The target is a DUF2513 domain-containing protein from Paracoccus: MKLDLDLIRDILLWIEENQSIAHDDIHDIELPGHNDHEVAYHVARLAKAGFVDATLQRVGGTDPGEIFLLYSIHAIEWPGHDLLEHLRDKTAMERAKGLLKAAGVKTLTELFKALQAEGADRLRLYLGGEI

The starting design is a 94-residue helical minibinder: SEEREERYFRRFDLFRDFYEKVRNELDRYPPEVRERLDEKADRKMERMEDNMERYEELFERGEMPENEDIDRLIEKRFDYAFKILENILEEARQ

Co-folded model of the target and the binder:
């Protein structure tokens, strides 16, 4: 499943807006145009990269692409707030998508580092050492 | 495992009963308010139905892990769904 930056932004926005409903924890995010498995996958990617504090459990399934069914999101971490600011508006999102596409960046962590450095030169340096 | 599955079905039945009460109360409001909130409630009900079908399939195949953390997360998902419906009612009453 490919990394979808629009979905990453929308997940983070959902958490930011809906934290009070769940008394700090969110257990189900509904976003039009995205199925439950797609959302759960991106929550897992955000958690693994340290952008959100979440508990995840895999439940059954024979299809590797649809294995994350359950999560409890406790908070956005400080890097997650910073990531959201790099994705929040149209200009920022276009820059982020350009970096992801043009540089061949594969992970949220590498994208975040490139966004912080604000330059293709920094991304060029990082890609020179990646496989 | 039979007790676990029966517990999940009971929680789902309670949720469905509450959903029906929410829909009945929403019918008392103007269409502009009700239409959006009806859609939200219906999406939540559909999501919970899909989840319950998935759980049922896993139990039938013997693929639902014996894990208290999974049980806890499923219960929290039900609790969260109830709160979403409660907030829908609160929004309608404003």
């Amino acid at each position: 499943m490919k990394l979808d930056l629009d979905l990453i932004r929308d997940i983070l926005l959902w958490i930011e807006e809906n934290q009070s409903i769940a008394h700090d924890d969110i257990h189900d995010i509904e976003l039009p145009g995205h199925n439950d498995h797609e959302v759960a996958y991106h929550v897992a990617r955000l958690a693994k990269a340290g952008f959100v504090d979440a508990t995840l459990q895999r439940v059954g399934g024979t299809d590797p692409g649809e294995i994350f069914l359950l999560y409890s999101i406790h908070a956005i971490e400080w890097p997650g707030h910073d990531l959201l600011e790099h994705l929040r508006d149209k200009t920022a999102m276009e820059r982020a998508k350009g970096l992801l596409k043009a540089a061949g960046v594969k992970t949220l962590t590498e994208l975040f580092k490139a966004l912080q450095a604000e330059g293709a030169d920094r991304l060029r340096l990082y890609l020179g050492g990646e496989i | 495992s039979e007790e676990r599955e029966e517990r999940y079905f009971r929680r789902f039945d309670l949720f469905r009963d509450f959903y029906e009460k929410v829909r009945n109360e929403l019918d008392r409001y103007p269409p502009e308010v009700r239409e959006r909130l009806d859609e939200k409630a219906d999406r939540k009900m559909e999501r919970m139905e899909d989840n319950m079908e998935r759980y049922e399939e896993l139990f039938e195949r013997g693929e639902m892990p014996e894990n208290e953390d999974i049980d806890r997360l499923i219960e929290k998902r039900f609790d969260y769904a109830f709160k979403i419906l409660e907030n829908i009612l609160e929004e309608a009453r404003q």

Because the structures are modeled rather than measured, every effect on binding is a prediction. Residues belong to the binder unless assigned to the target.

The design lies against the target with its second and third helices. Lys44, Arg47 and Arg77 form salt bridges to a patch made of target Asp28, Glu30 and Asp36. Ile70, Leu73 and Ile74 rest on target strands, while Leu58 and Tyr80 meet target loops. Each candidate is built from and compared with the reference, the best design so far.

Does the binder attach better after Lys44Leu, Arg47Ala and Lys83Arg? No, it is predicted to attach far less well. The second-helix substitutions remove charges that paired with the target's acidic patch, which probably explains why no reliable pose emerges.

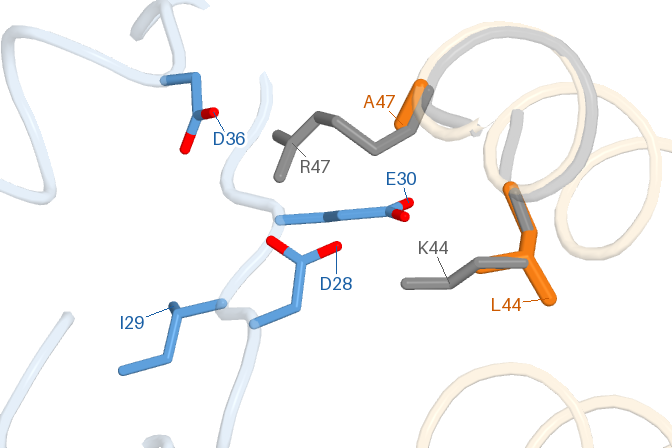
Arg47Ala and Lys44Leu overlaid on the earlier pose near target Asp28, Glu30 and Asp36, with old side chains gray, new ones orange and target residues blue. These views use one predicted model apiece and draw its polar contacts as dashes; the text counts only contacts that most of the models share.

Does the candidate with Lys44Arg and Arg77Gln lose affinity? Yes, a loss is predicted, and its placement is uncertain. Position 44 stays positive, but neutral glutamine cannot reproduce Arg77's salt bridge to target Asp36, making it the likelier cause.

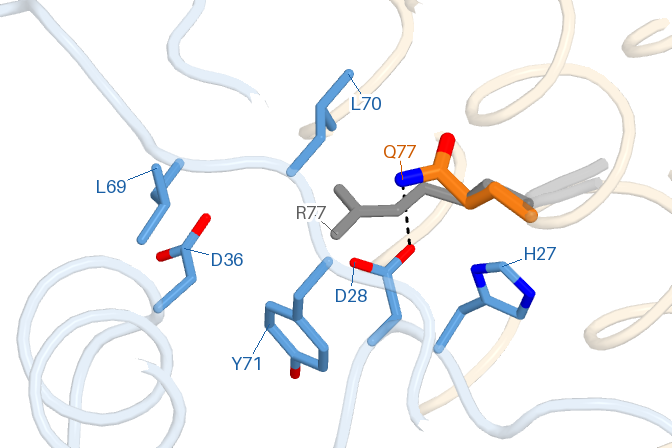
Arg77Gln near target His27, Asp28 and Asp36.

Which binds more strongly, the reference or a candidate with Arg43Glu, Lys44Arg, Arg54Ala and Ile70Leu? The reference, by a wide predicted margin; the candidate finds no convincing pose. Arg43 and Arg54 only grazed target Glu30 and Glu66, but losing them makes the binder more negative opposite an acidic surface. Leucine may also fit target Gln57 and Val59 differently.

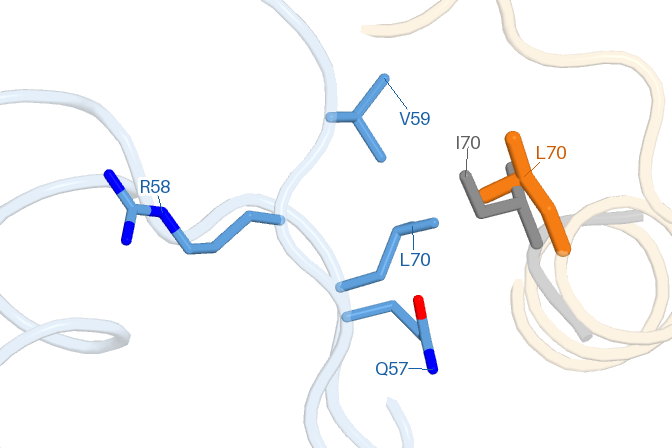
Ile70Leu overlaid on the earlier pose near target Gln57 and Val59.

Do Arg47Gln and Glu63Ser improve attachment? No, the model has it weakening. Gln47 still reaches target Asp28 and Asp36, but hydrogen bonds replace the salt bridges, suggesting that charge matters here. Loop position 63 stays peripheral.

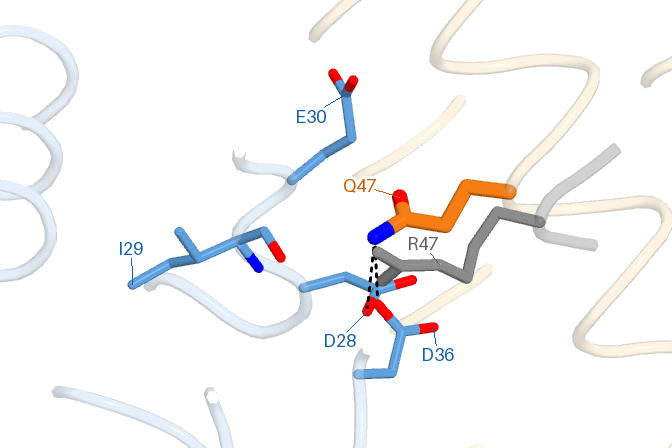
Arg47Gln near target Asp28, Glu30 and Asp36.

Is affinity lost with Lys83Ala, Ile84Val and Asn87Tyr? Yes, it is expected to fall. At the third helix's far end, Tyr87 leans on target Ile21 as asparagine did, and the other two merely brush it. Arg77 loses its bridge to target Asp36, but the local contacts offer no clear explanation.

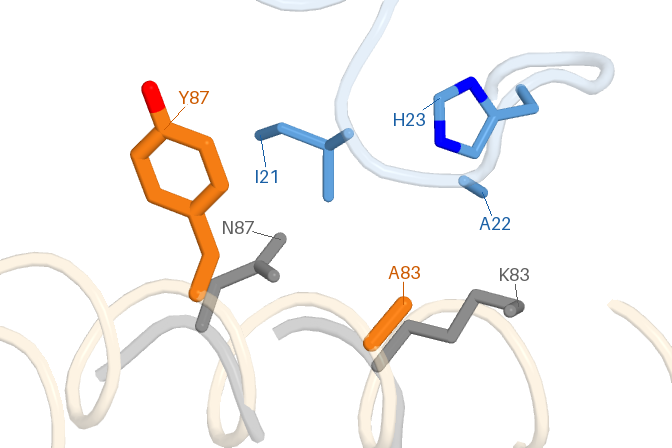
Lys83Ala and Asn87Tyr near target Ile21.

How does a candidate with Leu58Tyr and Lys76Ala rank against the reference? It appears stronger in the prediction and becomes the reference. Leucine met only target Gly60; the larger tyrosine also covers target Val59 and Phe68 and hydrogen-bonds to the target's Glu66 backbone. Ala76 keeps lysine's contact with target His27. The broader packing plausibly helps, even though Arg77's bridge to target Asp36 disappears here too.

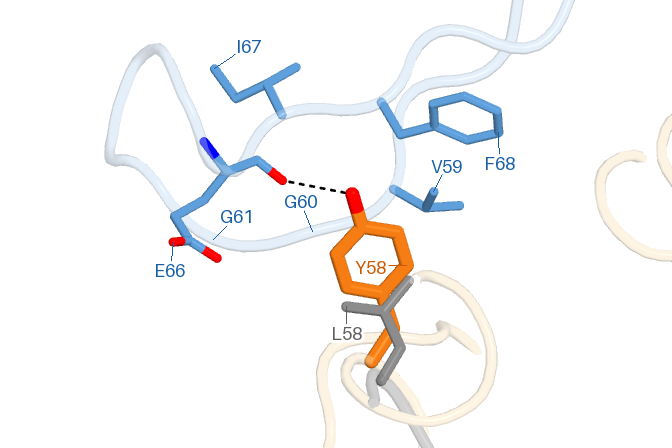
Leu58Tyr near target Val59, Gly60, Glu66 and Phe68.

Is attachment better after Arg43His, Glu63Leu and Ile84Arg? Yes, it is predicted to improve, and all three carry forward. Leu63 keeps a backbone hydrogen bond to target Gly60 while removing a negative charge beside target Glu66. His43 hydrogen-bonds to target Glu30. Where isoleucine had no steady partner, Arg84 lies against target Trp14 and hydrogen-bonds to target Asn18. Any of these could contribute.

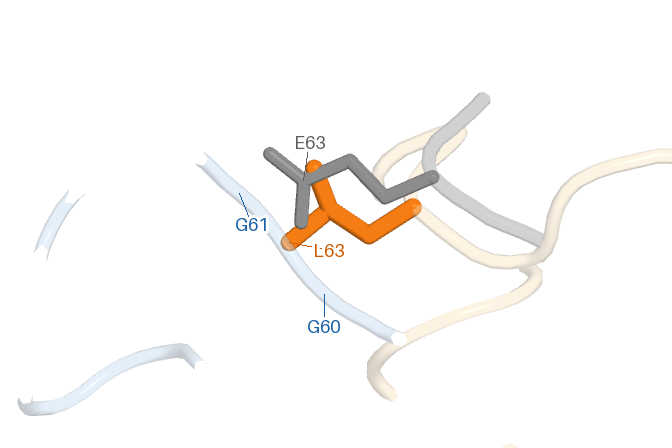
Glu63Leu near target Gly60 and Gly61.

Do Arg11Lys, Pro31Glu, Arg54Ile and Ile74Val cost affinity? No, computed affinity rises, making this the reference. Positions 11 and 31 lie outside the interface. Ile54 and Val74 meet target Phe68 and Leu70, respectively, like their predecessors. Isoleucine may suit the aromatic ring better than arginine, but the contacts change too little to explain the gain.

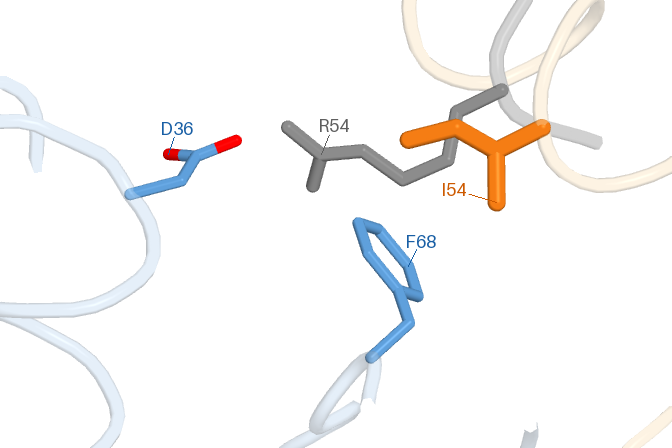
Arg54Ile near target Asp36 and Phe68.

Which is stronger, the reference or a candidate with Tyr58Asp, Leu63Asp, Val74Pro and Tyr80Asp? The reference is predicted to be far stronger, and the candidate has no dependable pose. Aspartates replace packing side chains near target acids, including Tyr80, which spanned target Trp14, Ile26, His27 and Asp28. Proline may also distort the third helix.

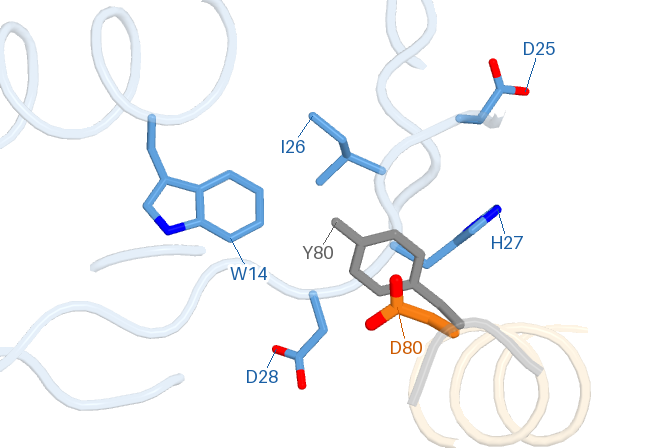
Tyr80Asp overlaid on the earlier pose near target Trp14, Ile26, His27 and Asp28.

Does the binder hold on better with Arg47Ser and Arg77Leu? No, modeled binding is much weaker, with no settled position. Both arginines bridged target Asp28 and Asp36, and neither short serine nor nonpolar leucine can balance those charges.

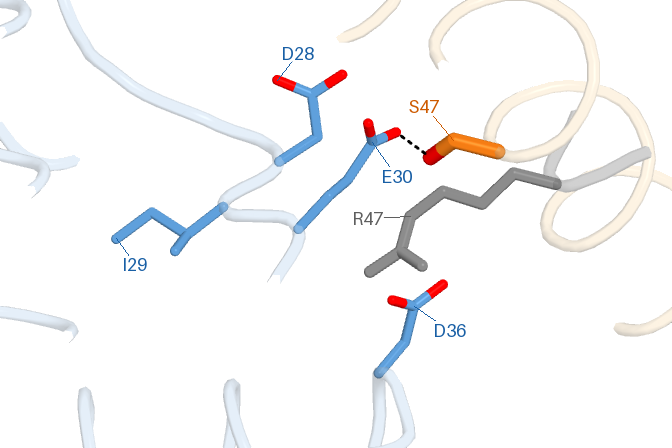
Arg47Ser near target Asp28, Glu30 and Asp36.

Does affinity drop with His43Asn, Arg47Leu, Ile70Phe and Leu73Val? Yes, the predicted drop is large, and the pose is unreliable. Arg47's salt bridges are again forfeited. Bulkier Phe70 and shorter Val73 may also spoil the fit along target Gln57, Val59 and Leu70.

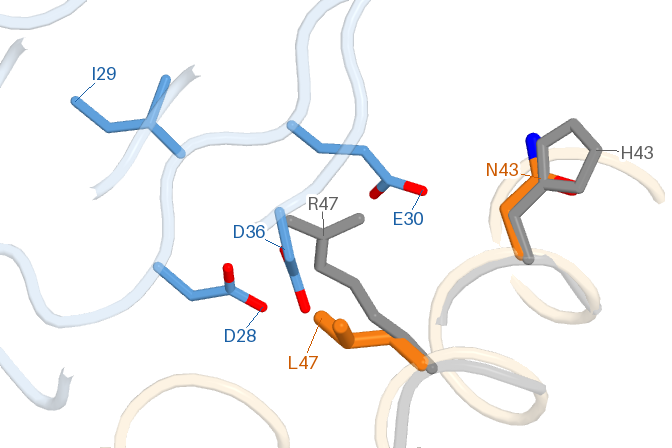
Arg47Leu and His43Asn overlaid on the earlier pose near target Asp28, Glu30 and Asp36.

Where does a candidate with Ile54Glu and Asp69Phe stand against the reference? Far behind in predicted binding, without a trustworthy pose. It puts an acid where isoleucine met target Phe68, and a large nonpolar ring where aspartate met polar target Gln57. Either mismatch could be responsible.

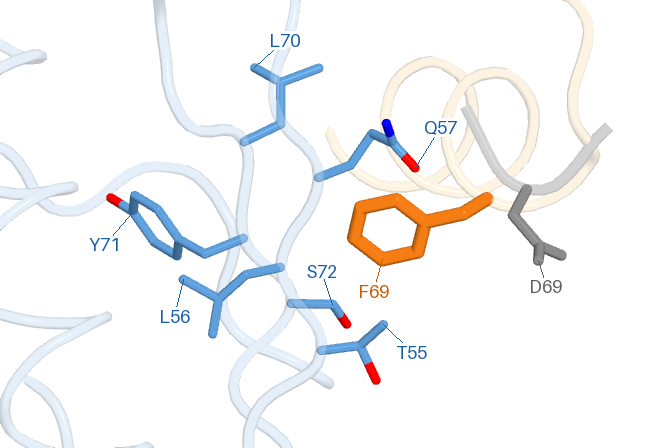
Asp69Phe near target Thr55 and Gln57.

Do Leu63Lys, Met64Lys and Tyr80Met make the binder attach better? No, much poorer attachment is expected, and the model cannot place it confidently. Lysines replace nonpolar loop residues that covered target Val59, Gly60 and Gly61, while methionine lacks Tyr80's broad ring. Extra positive charge apparently does not compensate.

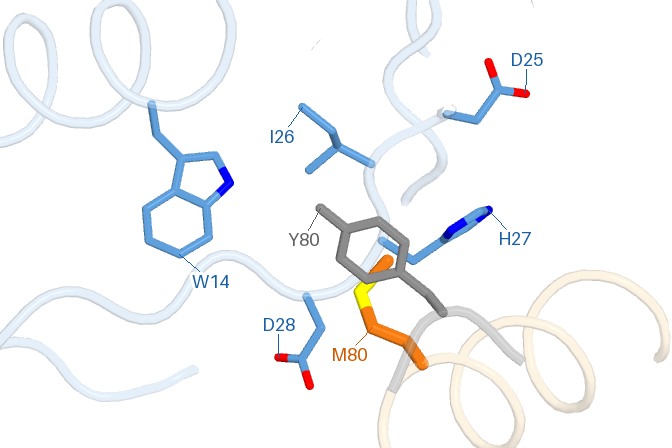
Tyr80Met near target Trp14, Ile26 and His27.

Is affinity lost after His43Arg and Tyr58Met? No, predicted affinity is about the same, and the reference stays. Either residue at 43 only skims target Glu30. Met58 still covers target Val59 and Gly60 without tyrosine's hydrogen bond, suggesting that packing matters more than that bond.

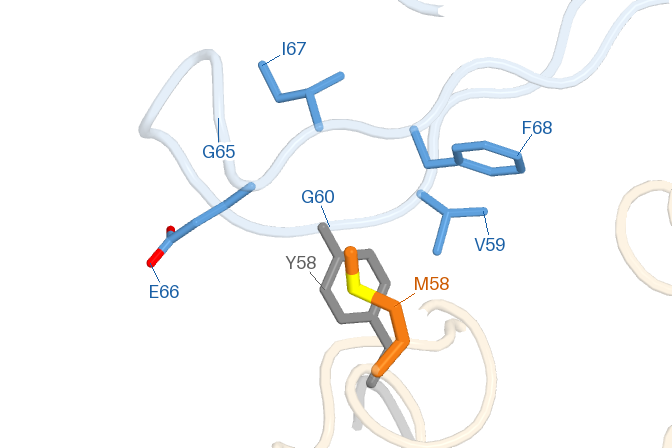
Tyr58Met near target Val59, Gly60 and Glu66.

Which binds more tightly, the reference or a candidate with Lys44His and Arg84Val? The prediction heavily favors the reference and leaves the candidate's pose unresolved. Mostly neutral histidine is a poor substitute in Lys44's bridge to target Glu30, and valine cannot replicate Arg84's contacts with target Trp14 and Asn18. An earlier candidate docked with Val84, so position 44 may matter more.

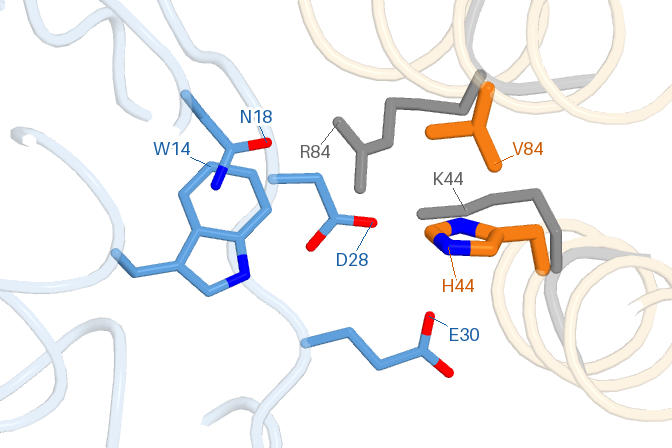
Lys44His and Arg84Val overlaid on the earlier pose near target Trp14, Asn18 and Glu30.

Is attachment improved by Arg47Met and Ala76Leu? No, it is predicted to be far worse, with no firm pose. Methionine offers length without the charge that paired with target Asp28 and Asp36. Leucine might also crowd target His27, although long lysine once fitted there.

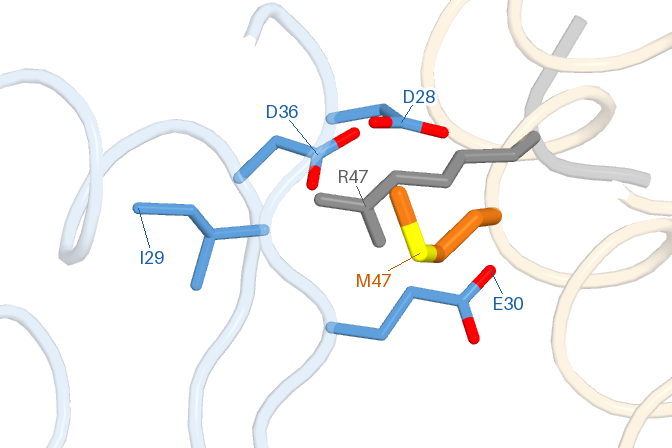
Arg47Met near target Asp28, Glu30 and Asp36.

Does the candidate with Ser1Asp, Tyr55Phe, Glu60Ala and Asp69Glu lose affinity? No, it gains predicted affinity and becomes the reference. Longer Glu69 reaches target Thr55 as well as Gln57, while Phe55 keeps tyrosine's contact with target Phe68. Positions 1 and 60 have no steady partners. The added reach may help, though it is not tested alone.

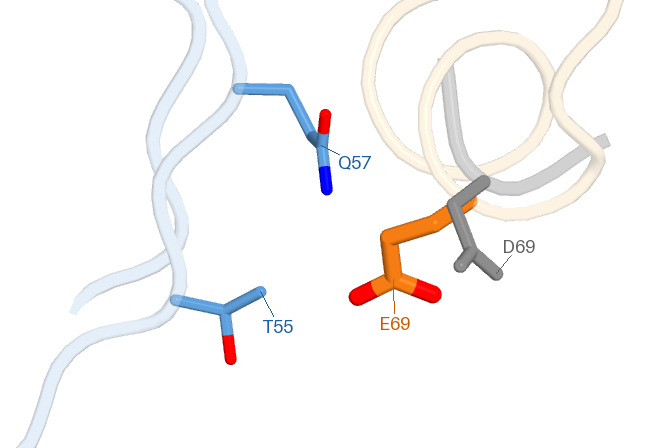
Asp69Glu near target Thr55 and Gln57.

This last candidate is the best overall, with a confidently modeled interface and far better predicted binding than the start: DEEREERYFRKFDLFRDFYEKVRNELDRYPEEVRERLDEKADHKMERMEDNMEIFEEYFARGLMPENEEIDRLVEARFDYAFKRLENILEEARQ

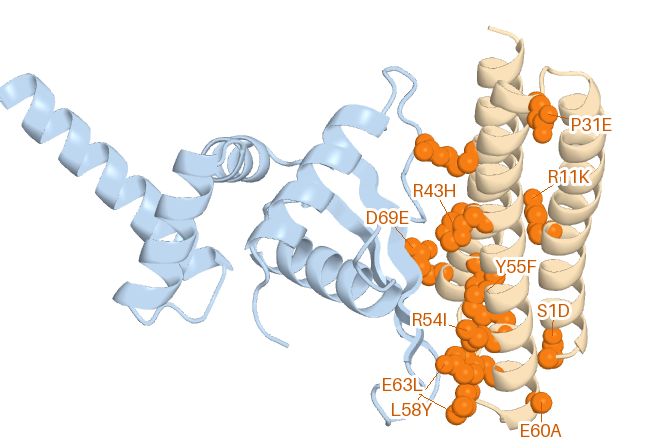
The final complex, with the target pale blue, the binder pale orange and side chains changed from the start as orange spheres.

What does this target want from a binder? The predictions favor positive side chains at Lys44, Arg47 and Arg77, facing target Asp28, Glu30 and Asp36. Every candidate replacing Arg47 fares worse, although each carries other substitutions too.

They also favor nonpolar packing: Ile54 and Phe55 on target Phe68; tyrosine or perhaps methionine at 58, with Leu63 and Met64, around target Val59 and Gly60; and Ile70, Leu73 and Val74 along the target strands. Tyr80's ring and Arg84's long polar side chain cover the region around target Trp14, and Glu69 suits polar target Thr55 and Gln57.

The predictions argue against neutralizing the basic cluster, putting acids at 54, 58, 63 or 80, placing a bulky ring at 69, or introducing proline into the third helix. Because substitutions come in groups, these preferences remain inferences.